Interviewer: The target is ribosome-binding factor A from Gammaproteobacteria: MTQARTQRLESEIQRALATLIARELKDPRVGNVTITAVSIAADMATARVFFTPFASQHTPHEVRSGLTHAAGFLRGELGRRLALRYAPRLEFVFDESVEDAARLTSLINRAVAGAPAGAGATASQPAPGADPGPPETGAGPPGRCNP

The starting minibinder is: GYLEYYIPMGKITYRVRIEVRDGAVRIYVDGREVARLKVTDNILIQLIVTKNNIIVVVADKDRRETLTFTLTTDDDGNILYAFPIYFKLPPQ

A model of the two together, with the target as the first chain:
């Protein structure tokens, strides 16, 4: 399978799992979970499913246990919904990189909306190779034109 | 109020705007509204950027409703999927 076809399958799995977890699972441990990525192993036998809890009262370990308990059901539904001859086994991995970036966005949004300060919230921006350096280093065109 | 991000995905940069206005959170990509959730004042918003995904999660804790908008790209940044998913959390 080519890299482009693998990426397409990964995105399809991600969308299907997000829907299944939100709508079909009754386990309270997994009610507040965001799927952040799916990575299929080279042999197509295993899919790593990266997740982060979102406003969950459960630890990441508890959330992973709930997802793992449902893995057989999720694999079966995944195969049916995507018409896969051989659905991959699902391995759930806590995405630790998301937690640190997400909190800054929540604080700004609350202040703009007039909400009380201090409530917990998350926003994440793992930066795969993007340099936060000043825009002028790229000598690119202006991104926005203000008259 | 609003938040606005310029998110490079491969060869394409997406302008993502999250706006709270008129009792709703509105999500825009390159100026086009792609999702909306009616909200009270007790909301949480999460923006997640990975190599191939831009994800915006909006939860209204009082209404127990969640919007997840996912924009998934290939390595060049071309959109493979862009879709909102709306859920009402089950009662306790």
């Amino acid at each position: 399978m080519t890299q482009a076809r693998t990426q397409r399958l990964e995105s399809e799995i991600q969308r299907a799992l997000a829907t299944l977890i939100a709508r079909e699972l009754k386990d309270p441990r997994v009610g507040n979970v965001t799927i952040t990525a799916v990575s299929i192993a080279a042999d197509m036998a295993t899919a790593r499913v990266f997740f982060t809890p979102f406003a969950s009262q459960h630890t990441p370990h508890e959330v992973r246990s709930g997802l793992t308990h449902a893995a057989g059901f999720l694999r079966g539904e995944l195969g049916r919904r995507l018409a896969l001859r051989y659905a991959p086994r699902l391995e759930f991995v806590f995405d630790e990189s998301v937690e640190d970036a997400a909190r800054l966005t929540s604080l700004i949004n609350r202040a703009v909306a007039g909400a009380p300060a201090g409530a917990g919230a998350t926003a994440s921006q793992p930066a795969p190779g993007a340099d936060p350096g000043p825009p002028e280093t790229g000598a690119g065109p202006p991104g926005r034109c203000n008259p | 109020g609003y938040l606005e991000y310029y998110i490079p995905m491969g060869k394409i940069t997406y302008r993502v705007r999250i706006e709270v206005r008129d009792g709703a959170v509105r999500i825009y990509v390159d100026g086009r509204e792609v999702a909306r959730l009616k909200v009270t004042d007790n909301i949480l918003i999460q923006l997640i950027v990975t190599k191939n995904n831009i994800i915006v999660v909006v939860a209204d804790k009082d209404r127990r409703e969640t919007l997840t908008f996912t924009l998934t790209t290939d390595d060049d940044g071309n959109i493979l999927y862009a879709f909102p998913i709306y859920f009402k959390l089950p009662p306790q």

Designer: Every structure and outcome here reflects a computed view of the interface, not a laboratory measurement.

Interviewer: Is the binder substitution L3T predicted to improve on the starting design?

Designer: No, they are roughly equal. Leucine rests against target I108 and N109, whereas the smaller threonine only grazes target A111, so that packing seems dispensable.

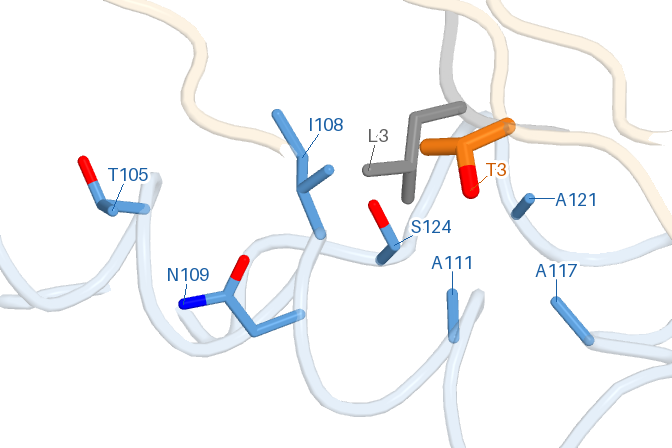
Binder L3T near target I108, N109 and A111, with the old side chain gray, the new one orange and target residues blue. Only one of the repeated predictions is pictured each time, with dashes for its possible hydrogen bonds; the description keeps to bonds found in a majority of the models.

Interviewer: Should Q46T be avoided?

Designer: Not necessarily; it's predicted to be neutral. This strand position trades target F54 for T105 as the binder shifts, perhaps an even exchange.

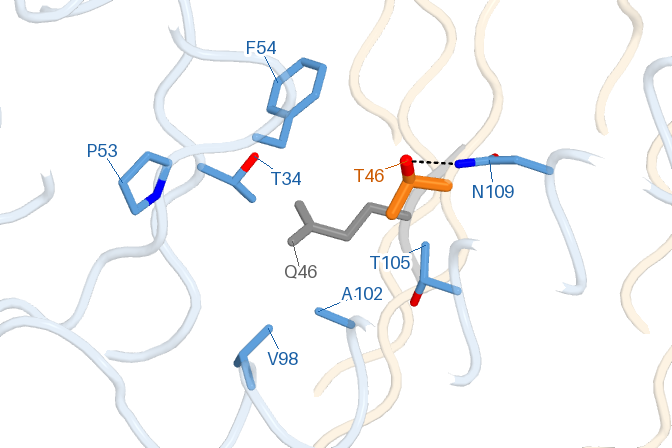
Q46T near target F54 and T105.

Interviewer: Any binding benefit from L3Y?

Designer: No predicted benefit, and no harm. Tyrosine keeps leucine's contact with target I108 but gives up N109.

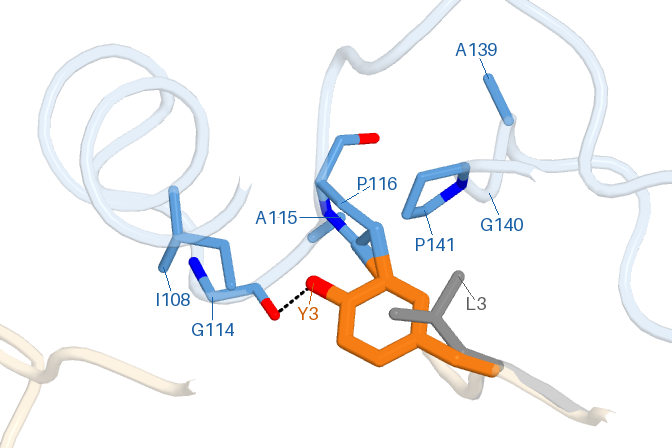
L3Y near target I108, with the old binder overlaid on the new pose.

Interviewer: Is the I48L variant a poorer binder than its parent, the best design so far?

Designer: No, it is modelled as equivalent. Isoleucine sits against target T34, T36 and V98. Leucine, similarly hydrophobic but branched differently, keeps all except T36.

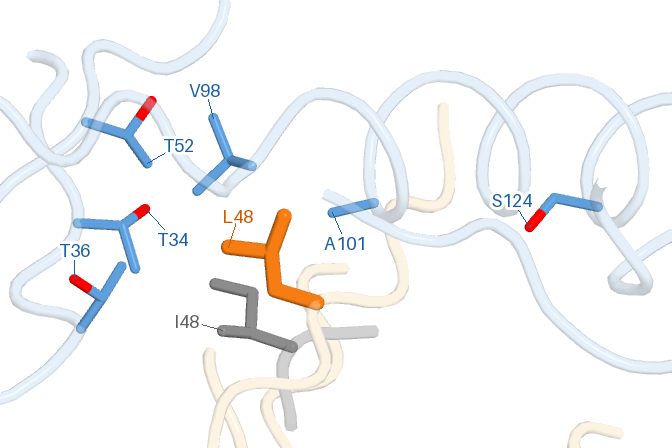
I48L near target T34, T36 and V98.

Interviewer: Does A59F give the target a stronger partner?

Designer: Yes, a stronger one in the prediction, and it becomes the parent. Alanine on this strand touches target F54; phenylalanine reaches A55 as well. The ring probably buries more of that hydrophobic target loop than a methyl group can.

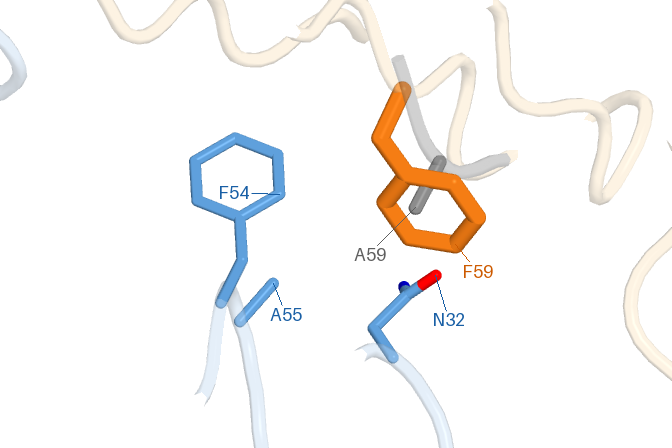
A59F near target F54 and A55.

Interviewer: Is D74P predicted to be an improvement?

Designer: No, a large step backward. The loop aspartate only brushes target Q7, yet with proline the binder cannot be placed reliably. So faint a contact hardly explains that. Proline restricts the backbone and lacks an amide hydrogen, so it may distort the loop.

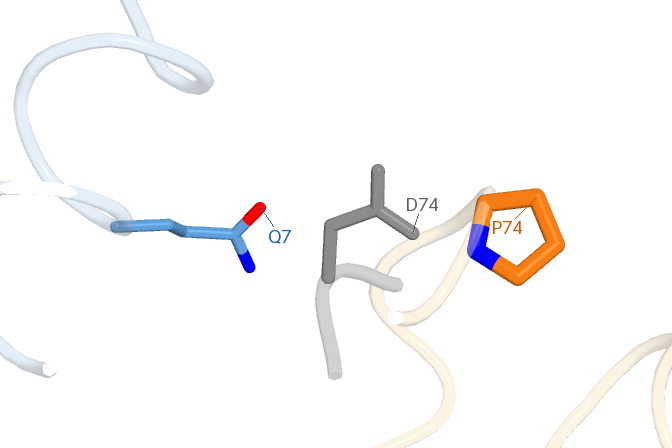
D74P near target Q7, with the variant overlaid on the parent's pose.

Interviewer: Should V57N be avoided?

Designer: No, it greatly boosts predicted binding and joins A59F in the parent. Valine lies against target T34 and F54. Asparagine stays against F54 and hydrogen-bonds to T34, plausibly satisfying a polar group that valine could only cover. The binder also shifts: its Y81 meets target S11 and E12, its F87 meets target N32, and its T72 leaves target S11.

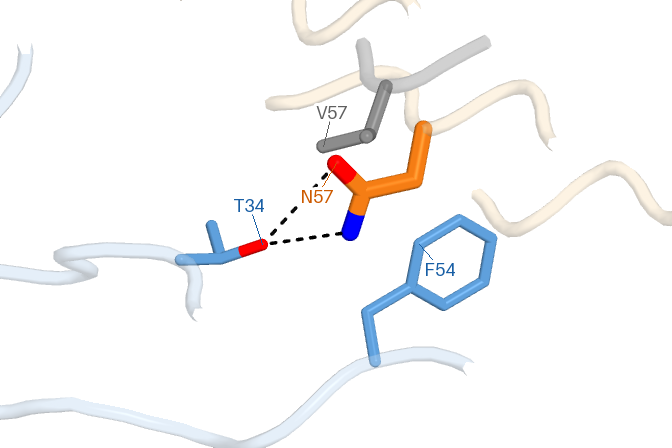
V57N near target T34 and F54.

Interviewer: Any benefit from Q92V?

Designer: Neither benefit nor harm is predicted. The binder's terminal glutamine scarcely reaches target Q57, and valine finds no lasting partner.

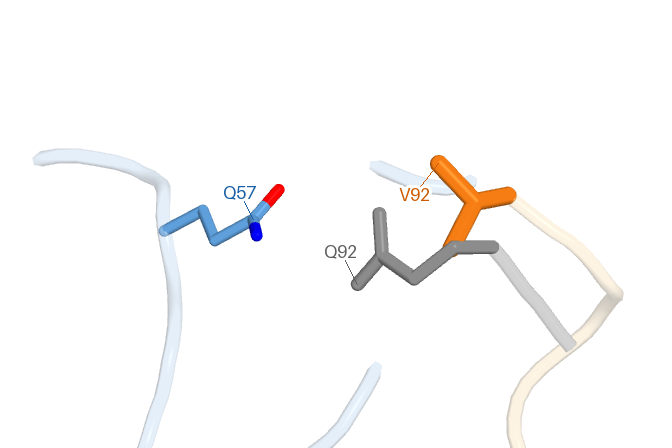
Q92V near target Q57.

Interviewer: On the current parent, does L3Y make a poorer binder?

Designer: No, a computed equivalent again. Leucine's contact with target I108 gives way to tyrosine's with P135, in a target loop.

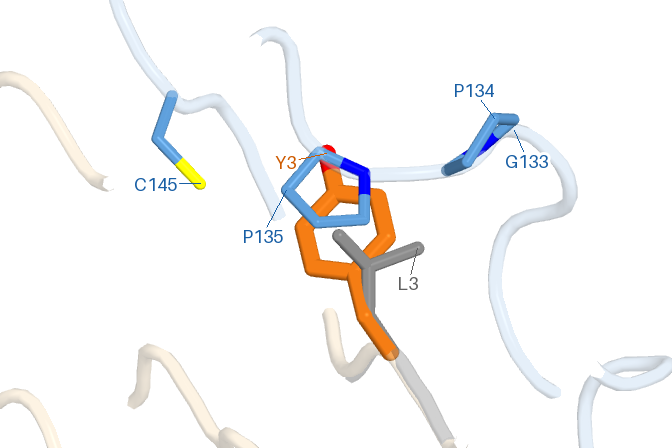
L3Y near target P135, with the old binder overlaid on the new pose.

Interviewer: Does Y81D give the target a stronger partner?

Designer: Yes, it is predicted to be stronger, and it is carried forward. Tyrosine spreads over S11, E12 and R15 on a target helix. Aspartate instead forms a salt bridge with R15, suggesting that a matching charge is worth more here than bulk. Binder T72 also gains a hydrogen bond to target S11, which may contribute.

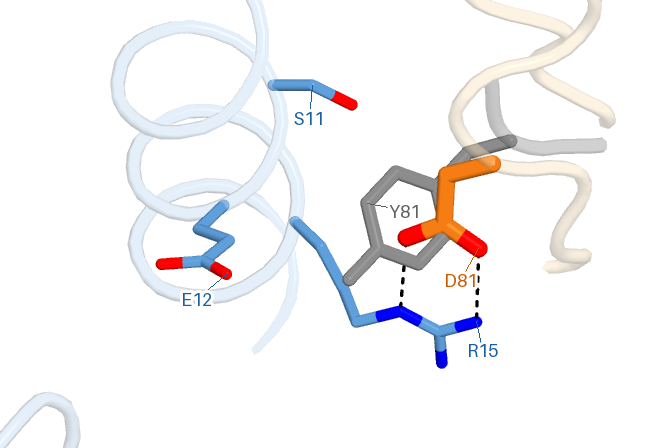
Y81D near target S11, E12 and R15.

Interviewer: Is F83D predicted to improve on that parent?

Designer: No, a step backward. Packing against target R15 becomes another salt bridge to it. With binder D81 already pairing with that arginine, more negative charge may not repay the loss of the ring. Although D81 gains packing against R15, binder I48 and T50 lose their contacts with target T36, and binder L3 leaves target I108.

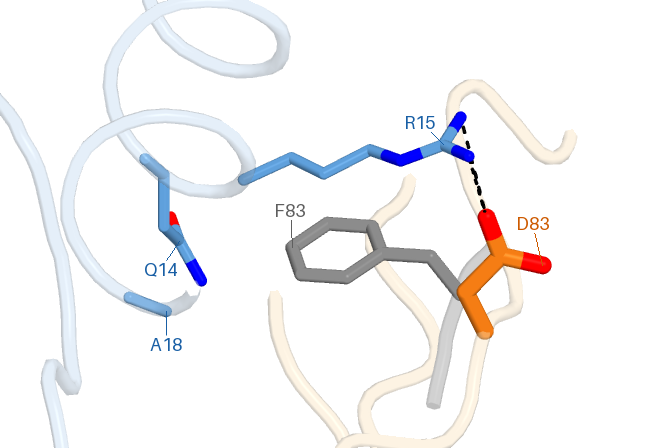
F83D near target Q14, R15 and A18.

Interviewer: Should D75K be avoided?

Designer: Not necessarily; the prediction is neutral. The loop aspartate's side chain hydrogen-bonds to target Q3 and Q7. Lysine leans against both instead, and the backbone hydrogen bond to Q7 survives. These partners are uncharged, which may be why reversing the charge is tolerated.

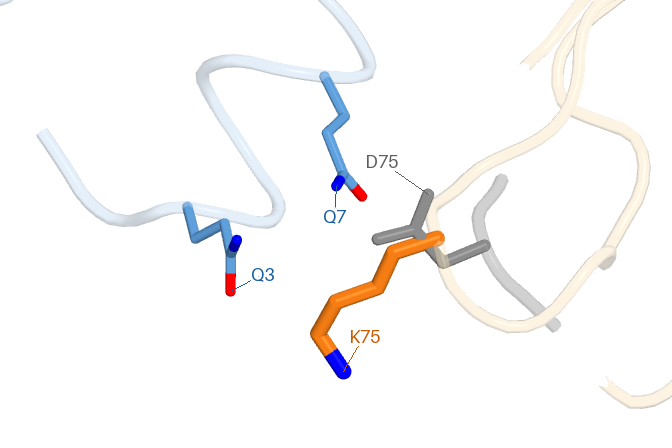
D75K near target Q3 and Q7.

Interviewer: Any binding benefit from T50N?

Designer: None predicted, and no harm. Threonine and asparagine each hydrogen-bond to the backbone of target T36, so either small polar side chain appears to serve.

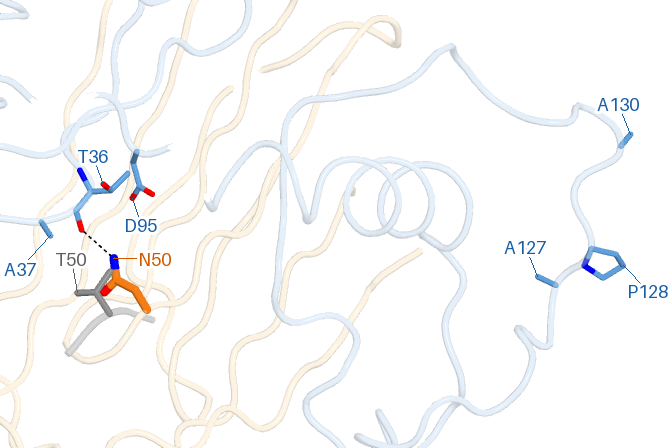
T50N near target T36 and A37.

Interviewer: Is the D75H variant a poorer binder than the parent?

Designer: No, it is modelled as equivalent. Histidine keeps the backbone hydrogen bond to target Q7 but loses the side-chain bonds to Q3 and Q7, which seem to add little.

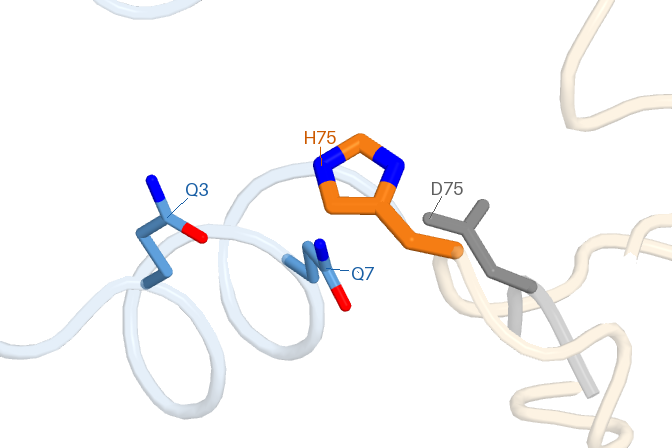
D75H near target Q3 and Q7.

Interviewer: Does F87Q give the target a stronger partner?

Designer: No, an equivalent one by prediction. Phenylalanine covers target A22, G31 and N32; glutamine stays against A22 and hydrogen-bonds to N32. Contacts also change elsewhere: for instance, binder Y5 gains a hydrogen bond to target N109, while binder T66 leaves target F54. The gains and losses may cancel.

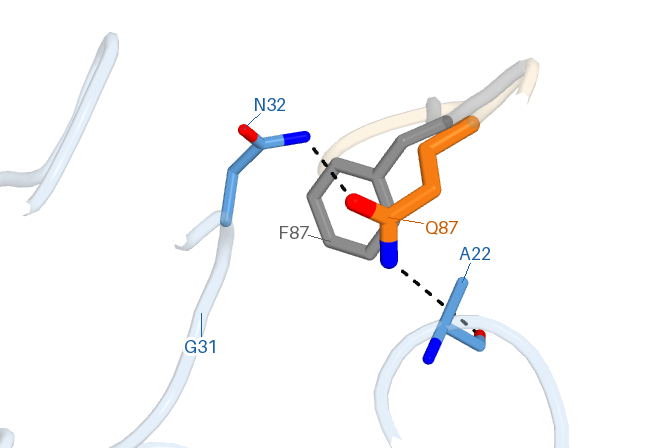
F87Q near target A22, G31 and N32.

Interviewer: Is F87T predicted to be an improvement?

Designer: No, roughly equal. Threonine gives up the ring's packing and only skims target A22. That suggests neither the ring nor glutamine's hydrogen bond is needed here.

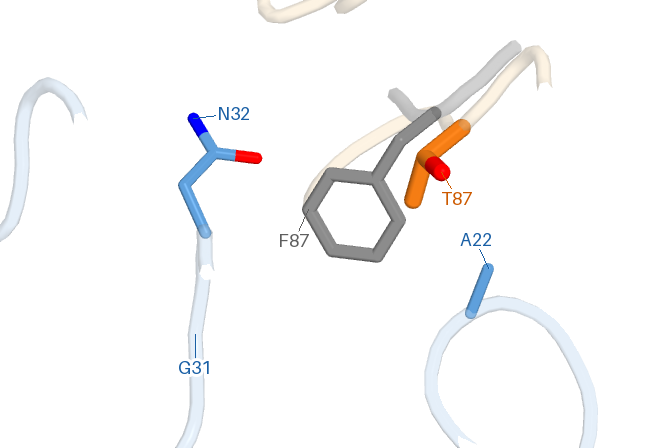
F87T near target A22, G31 and N32.

Interviewer: Should Y2T be avoided?

Designer: Not necessarily; it's computed to be neutral. Neither side chain on this first strand makes a consistent target contact. Elsewhere, binder T72 goes from hydrogen-bonding with target S11 to simply touching it, at no evident cost.

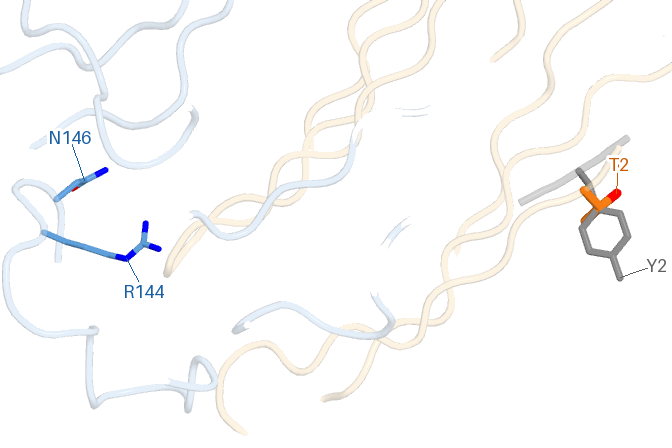
Y2T with target R144 and N146.

Interviewer: Any binding benefit from D75Y?

Designer: No predicted benefit, no harm. Tyrosine rests against target Q3 and Q7 without any of aspartate's hydrogen bonds. Binder L3, I48 and T50 also lose the same contacts as with F83D, so those losses alone probably don't explain that trial's setback.

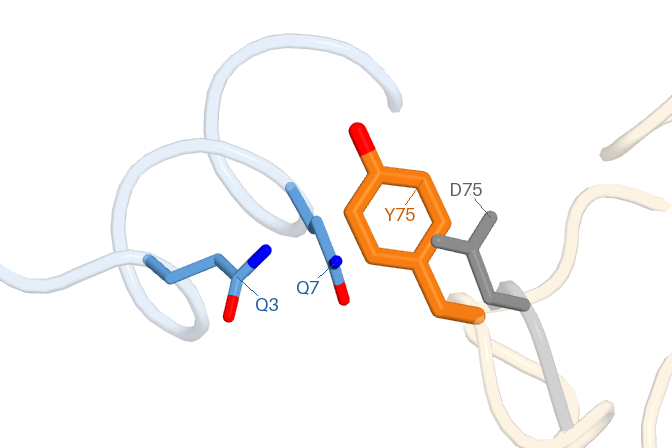
D75Y near target Q3 and Q7.

Interviewer: Which design ranks best overall?

Designer: The one carrying A59F, V57N and Y81D. It has a confidently modelled interface and is predicted to be far better than the start: GYLEYYIPMGKITYRVRIEVRDGAVRIYVDGREVARLKVTDNILIQLIVTKNNIIVNVFDKDRRETLTFTLTTDDDGNILDAFPIYFKLPPQ

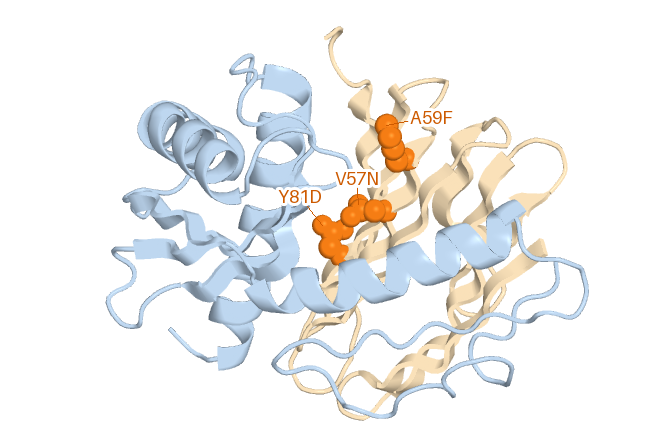
The final complex, with the target pale blue, the binder pale orange and the side chains changed by A59F, V57N and Y81D as orange spheres.

Interviewer: What does this target want from a binder?

Designer: The predictions favor binder strands that match two neighbouring patches. At the target's F54 loop and the adjacent strand, they favor a large hydrophobic ring at binder position 59, covering target F54 and A55, and asparagine at 57, which touches F54 while hydrogen-bonding to target T34. Binder L44, Q46, I48 and I55 add packing around this patch, and binder T50 and N53 hydrogen-bond to the backbone of target T36. Of these, 46, 48 and 50 accept modest substitutions, and the others are untested.

On the helix bearing target R15, the predictions favor an acidic side chain at binder 81 alongside a ring at 83, so that one pairs with the arginine's charge and the other lies against it. They argue against a second aspartate at 83, and strongly against proline at loop position 74.

Binder positions 2, 3, 75, 87 and 92 tolerate the substitutions tried without gaining from them, even where contacts disappear. The clearest predicted preferences are for binder N57, F59, D81 and F83, with proline kept out of position 74.